Mutating a minibinder against a Vitrella brassicaformis protein

The target was the thiamine-binding protein domain-containing protein of Vitrella brassicaformis.

Target sequence: MSFQIVPIFEDEAKQYKMIDEVIDMIKSMSGVKAEVGPMATCVEGSMDQVLEIVKKAHTMLLEKGCSRVLSHVSIDTKKGGVSMASKMK

Starting binder: SPDKPRARAGARLVREVRAAVERGASEEAIRRLVERFIRENGITDPYEIHQVYEFVGLVVRIAEAEKAASQ

In silico complex, binder last:
Amino acid sequence: MSFQIVPIFEDEAKQYKMIDEVIDMIKSMSGVKAEVGPMATCVEGSMDQVLEIVKKAHTMLLEKGCSRVLSHVSIDTKKGGVSMASKMK
Amino acid sequence: SPDKPRARAGARLVREVRAAVERGASEEAIRRLVERFIRENGITDPYEIHQVYEFVGLVVRIAEAEKAASQ
Repeated sequence: MSFQIVPIFEDEAKQYKMIDEVIDMIKSMSGVKAEVGPMATCVEGSMDQVLEIVKKAHTMLLEKGCSRVLSHVSIDTKKGGVSMASKMK
Repeated sequence: SPDKPRARAGARLVREVRAAVERGASEEAIRRLVERFIRENGITDPYEIHQVYEFVGLVVRIAEAEKAASQ
């Protein structure tokens, strides 16, 4: 999965704290490999794990006061096992 | 770990693009913001560059809709 997400805030410091918390949430998930880039985070895990990350990220940010959360997600699934998302170098 | 500062760079770009749309900046001005972001963050993979422009395109469309709704 390639996952781009941004909370929409007026306060820059709150926006950065929110991004930090999303990174912490992704890193806390066991059995998931993540590579954090400047615009996207690439995640290797089961379909359930990658979809849970997207769901939790949106829910968590809205609960913390975001009025709008924008994400762009690309998912690549390979038969015979989970492989790194096709979006990583 | 550089992960948090790195992820914040994308959030900063989105903030800059939204502000540019709000003040009526040209497409060229927005493109220059994106080019600077790409350069400053060492993004060289054509696919990653494409993803940046795709996401910025979504941000611009949303910001334009927000601006129109507030007028």

Nothing was measured here: all structures and effects on binding were predicted by a model.

Trial 1. We began with A11→L + Q51→A. In the binder's first helix, A11 lay against target Q15 and Y16; in its third, Q51 hydrogen-bonded to target S2 and, through its backbone, Q4. The mutant was predicted to engage the target more tightly than the starting design, and became the baseline. L11 additionally reached target V6 and I19, while A51 kept only the backbone bond. Better hydrophobic filling probably outweighed the lost bond, though neither mutation was tested alone.

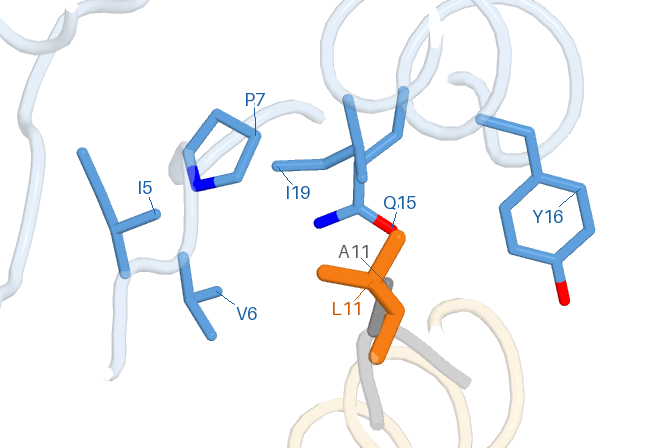
A11→L among target V6, Q15, Y16 and I19, with the old side chain gray, the new one orange and target residues blue. Dashes in these pictures mark polar contacts in a single prediction; the discussion ignores those that don't recur across predictions.

Trial 2. Next came D3→F + R12→Y. D3, in the binder's opening loop, formed a salt bridge with target K27 and touched V36; R12 grazed target Y16. The model suggested much looser binding than the baseline's, so we kept neither mutation. The binder could not be placed reliably, leaving no contacts to explain why.

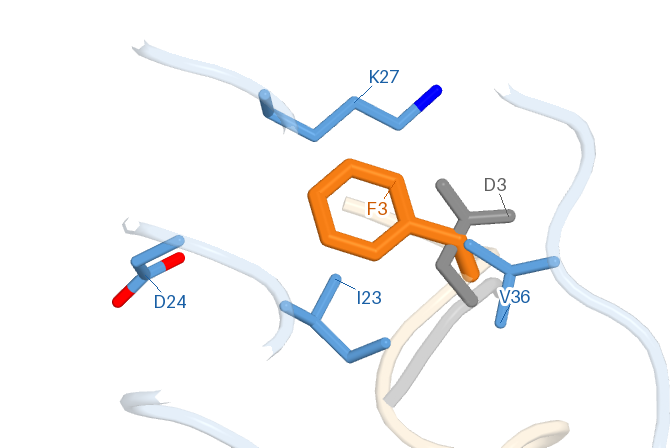
D3→F near target I23, D24, K27 and V36.

Trial 3. F37→Y + V59→A changed a second-helix ring resting on target P38 and M39, and a third-helix valine against target L70. Judged against the baseline, the predicted hold was far looser. No dependable complex emerged; the added hydroxyl, the smaller side chain or both might have disturbed hydrophobic packing.

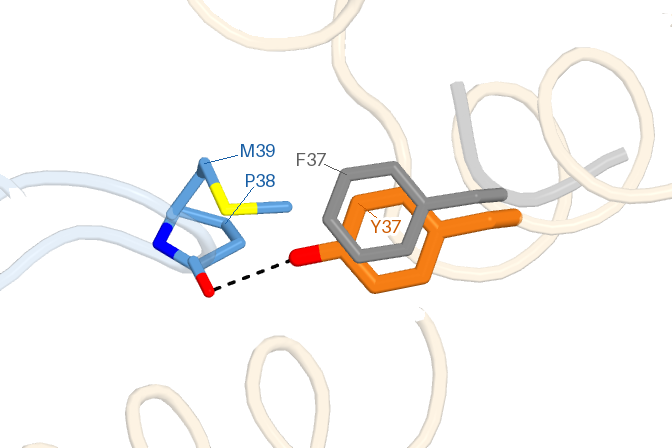
F37→Y beside target P38 and M39.

Trial 4. Then we had K4→Y + I62→A. The binder's loop residue K4 touched target D20 and formed a salt bridge with D24, while I62 met target R68 and L70. This binder was predicted to engage far more tightly, and became the baseline. Y4 lay along target D20, I23, D24 and K27, hydrogen-bonding to D24 and, by its backbone, to D20. A62 kept the contact with target L70, and binder D3 lost its salt bridge. A ring with a polar tip plausibly suited this partly greasy, partly charged helix, although A62 may have contributed.

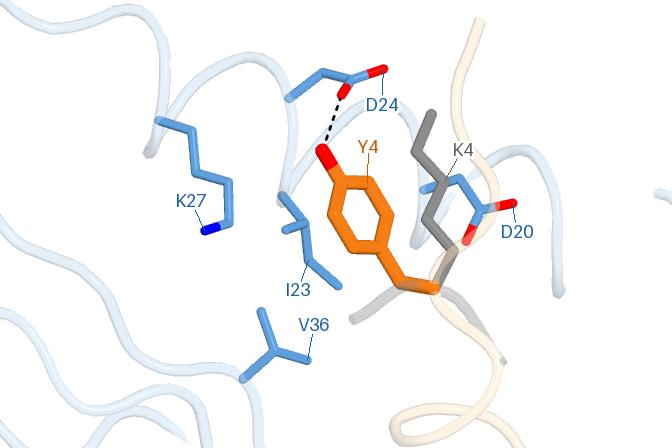
K4→Y with target D20, I23, D24 and K27.

Trial 5. Y4→F + Y47→W removed that tyrosine's hydroxyl and enlarged a third-helix residue that brushed target K87. The modeled complex indicated much looser binding than the baseline's. F4 still touched target D20, I23 and D24, but lost the hydrogen bonds and the K27 contact; W47 only skimmed target A85. This suggested that a ring alone was insufficient at position 4, with the tryptophan's share unknown.

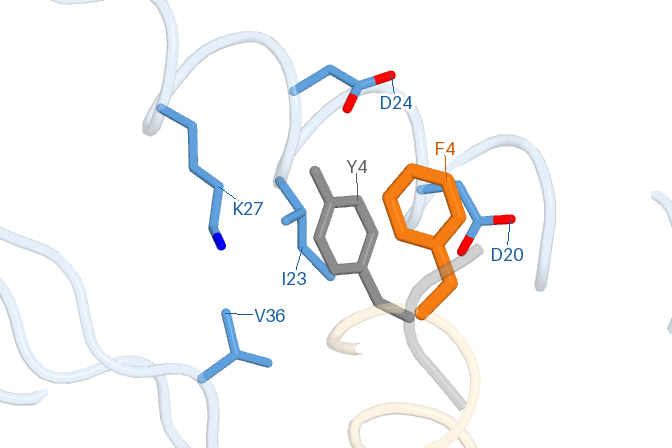
Y4→F with target D20, I23, D24 and K27.

Trial 6. We moved to R15→I + A51→L. From the first helix, R15 hydrogen-bonded to the target backbone at F9 and E10, and to target Q15, while touching E12. A51 made its backbone bond to target Q4. The computed hold was far looser than the baseline's. I15 touched target E12 and Y16 without hydrogen bonding, and L51 scarcely reached target S2 and Q4. Losing the polar bonds was the likely cost.

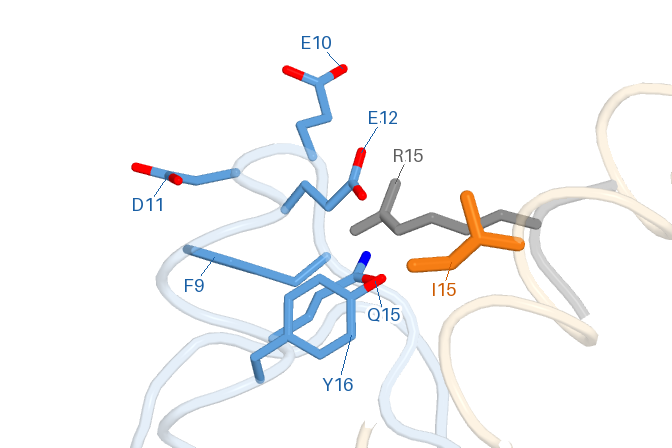
R15→I among target F9, E10, E12, Q15 and Y16.

Trial 7. In S1→R + A62→L, the binder's terminal serine had grazed target D24, and its alanine had rested on target L70. The mutant was expected to engage less tightly than the baseline. R1 remained peripheral, while L62 met target I8 and R68, and the salt bridge from binder E66 to R68 disappeared. The leucine may have crowded that pairing, although the original isoleucine had allowed it.

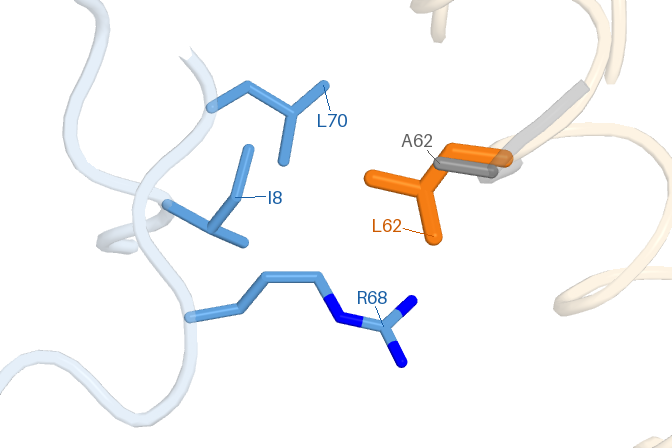
A62→L near target I8, R68 and L70.

Trial 8. Y4→L + E48→Q replaced the tyrosine lying along the target helix and a third-helix glutamate with no lasting target contact. Modeling pointed to much looser binding than the baseline's. Without a trustworthy arrangement to inspect, we could only suspect the loss of tyrosine's broad ring and hydroxyl.

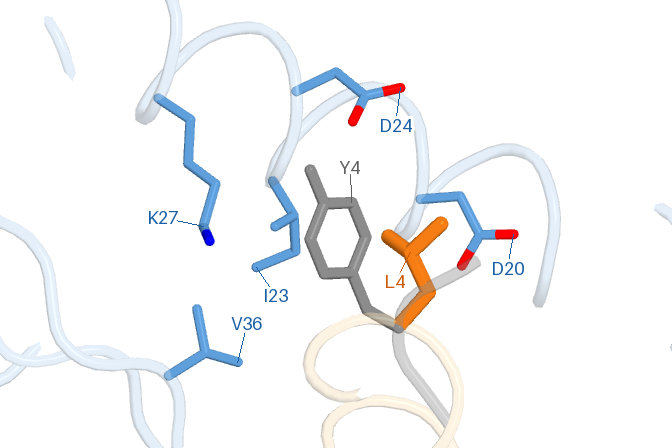
Y4→L with target D20, I23, D24 and K27.

Trial 9. Next was R8→L + E54→I. Binder R8 lay against target Y16 and formed a salt bridge with D20; binder E54 touched target H72. Relative to the baseline, the predicted hold was far looser. The binder's placement was uncertain, but removing a positive charge facing the target's acidic helix was a plausible cause.

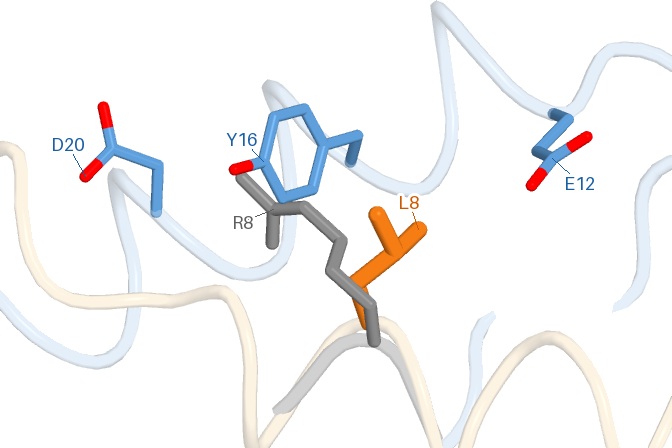
R8→L near target E12, Y16 and D20.

Trial 10. A9→K + R18→F altered the first helix, where A9 brushed target P38 and R18 leaned on target I8. This binder was predicted to engage less tightly than the baseline. K9 stayed marginal, and F18 touched target F9 as well as I8. However, binder R15 lost its bond to target F9, and binder I43 left target P38, perhaps outweighing the new aromatic contact.

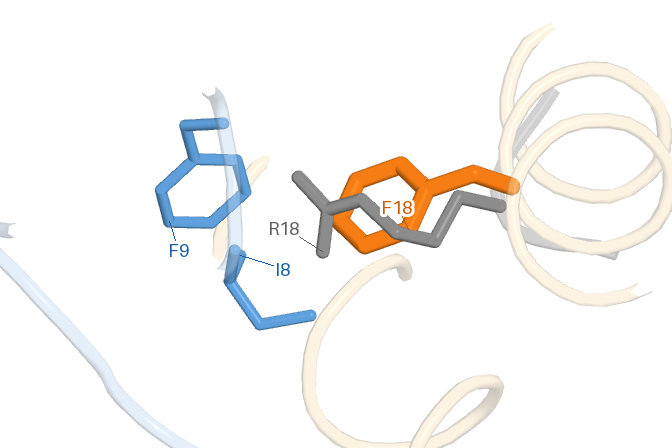
R18→F beside target I8 and F9.

Trial 11. In P2→H + Y47→E, the binder's loop proline had rested on target D24, and its tyrosine had brushed target K87. The modeled complex suggested tighter binding, and both mutations entered the baseline. H2 hydrogen-bonded to target D24 through backbone and side chain, while E47 just reached target K89. The new bonds may have helped, as may a negative charge near lysine; the trial could not separate them.

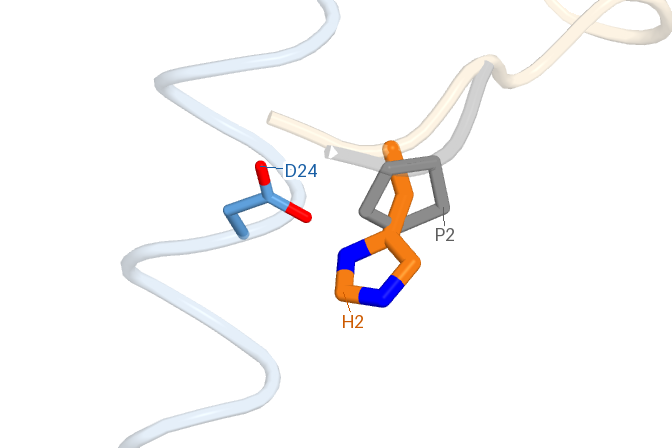
P2→H beside target D24.

Trial 12. R6→L + L13→A shortened first-helix residues: R6 lay across target G37 and P38, and L13 grazed target M39. The computed hold was far looser than the baseline's. L6 only skimmed that stretch of the target, and A13 remained marginal. Reduced coverage of the target loop was a possible reason, despite contacts gained elsewhere.

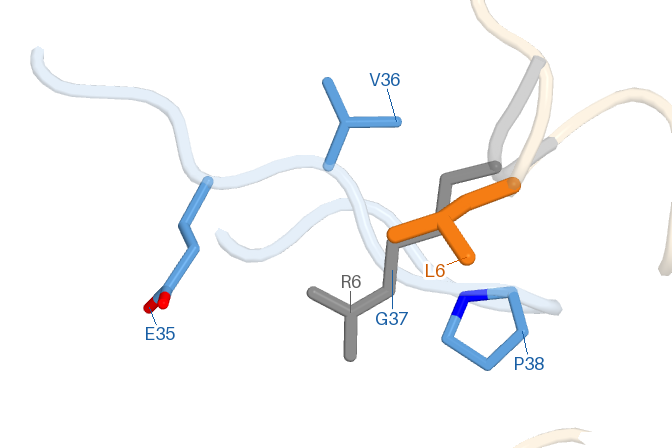
R6→L along target E35, V36, G37 and P38.

Trial 13. Then came R12→K + R15→S. R12 lightly touched target E12 and Y16, while R15 bonded to target F9, E10 and Q15. The mutant was expected to engage far less tightly than the baseline. K12 still grazed target Y16, but S15 made no persistent contact. Serine was probably too short to span the gap.

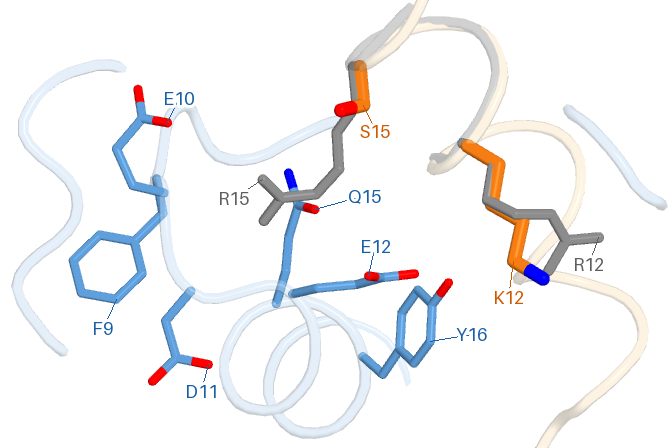
R12→K + R15→S near target F9, E10, E12, Q15 and Y16.

Trial 14. H2→R + L11→R replaced the histidine bonded to target D24 and the leucine nestled among target V6, Y16 and I19. The model indicated much looser binding than the baseline's. It offered no reliable complex, though putting a charge into that hydrophobic patch seemed the likelier problem.

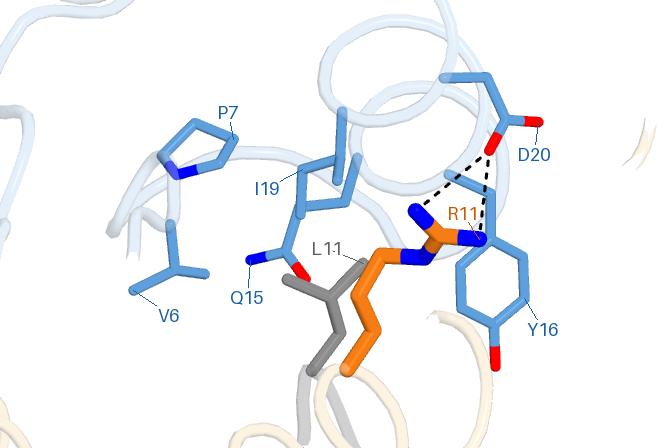
L11→R among target V6, Y16 and I19.

Trial 15. F37→Y + E47→K revisited the ring on target P38 and M39, and reversed the charge near target K89. Against the baseline, the predicted hold was far looser. Y37 still touched target M39 and hydrogen-bonded to the P38 backbone, K47 brushed target S86 and K87, and binder H2 lost its side-chain bond to target D24. The new bond may not have repaid the cost of burying a hydroxyl, and repulsion between lysines could have contributed.

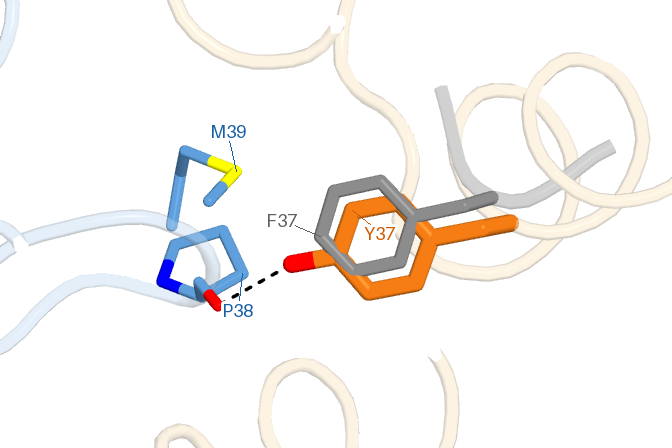
F37→Y next to target P38 and M39.

Trial 16. F37→I + E66→R changed the same ring, along with the third-helix glutamate paired with target R68. This binder was predicted to engage far less tightly than the baseline. I37 hardly reached target M39, and R66 touched target F9 with no salt bridge. Binder R15 also lost its bonds to the target backbone. Poorer packing and charge reversal probably both mattered.

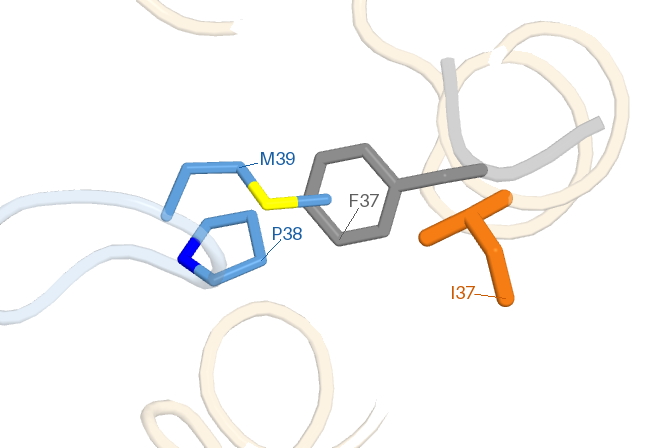
F37→I beside target P38 and M39.

Trial 17. L11→Y + R15→E replaced the leucine against target V6, Y16 and I19, and the arginine bonded to target F9, E10 and Q15. The modeled complex suggested much looser binding than the baseline's. Y11 kept those contacts and hydrogen-bonded to the backbone of target I5, but E15 retained only target Q15. Glutamate could not donate to backbone carbonyls and was probably unwelcome near the acidic loop; tyrosine's own effect remained unclear.

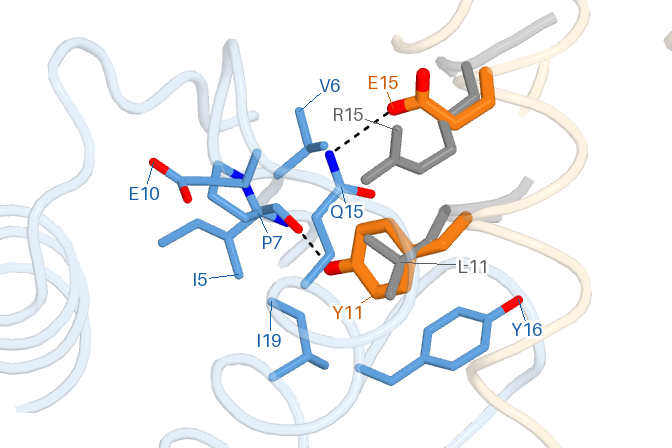
L11→Y + R15→E among target I5, V6, E10, Q15, Y16 and I19.

Trial 18. R15→Q + L58→K changed that same arginine and a third-helix leucine grazing target L70 and S71. The predicted hold was looser than the baseline's. The new glutamine kept bonds to target E10 and Q15 but not F9, K58 made only glancing contacts, and binder E66 lost its salt bridge to target R68. Glutamine seemed a partial substitute for arginine, though the lysine may also have cost something.

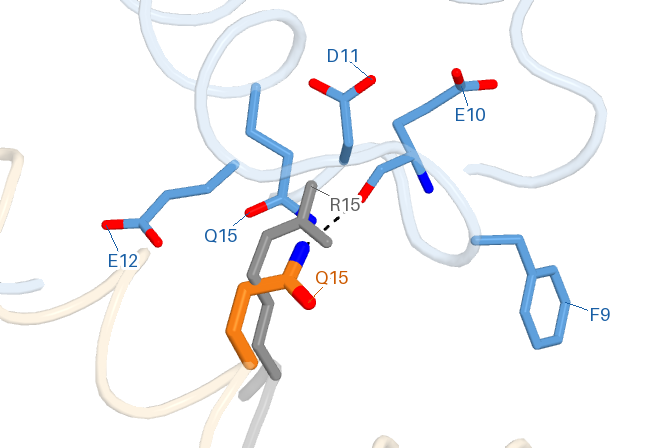
R15→Q near target F9, E10, E12 and Q15.

The best design overall came from trial 11. It carried P2→H + K4→Y + A11→L + Y47→E + Q51→A + I62→A, had a confidently modeled interface, and was predicted to bind far better than the start.

Final binder: SHDYPRARAGLRLVREVRAAVERGASEEAIRRLVERFIRENGITDPEEIHAVYEFVGLVVRAAEAEKAASQ

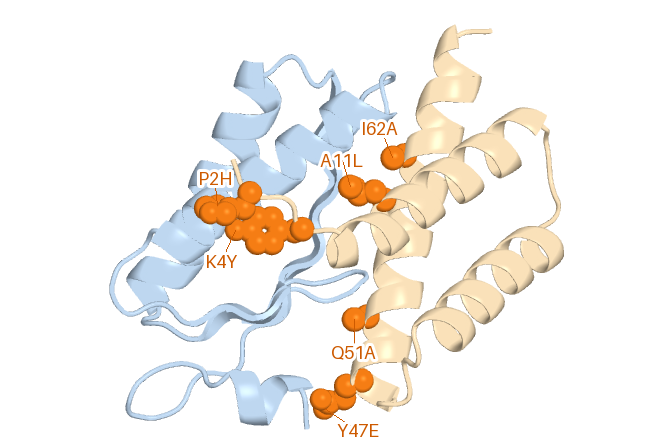
The final complex, with the target pale blue, the binder pale orange and side chains differing from the start as orange spheres.

So what did this target want? Along its acidic helix, the predictions favored a binder with tyrosine at 4, a hydrogen-bonding residue at 2 and arginine at 8. They favored leucine at 11 for the patch of target V6, Y16 and I19, and arginine at 15 to reach the target backbone at F9 and E10. Around target P38 and M39, they favored keeping binder R6 and F37; near target R68, binder A62 and the acidic E66. Binder F55 lay broadly across the target's strands but was never varied.

Because mutations came in pairs, these preferences remained inferences. With that caution, the predictions argued against removing the hydroxyl at binder position 4, placing a charge at 11, shortening or reversing the charged side chain at 15, replacing phenylalanine at 37, or gaining a contact at the expense of the bonds made by R15 and E66.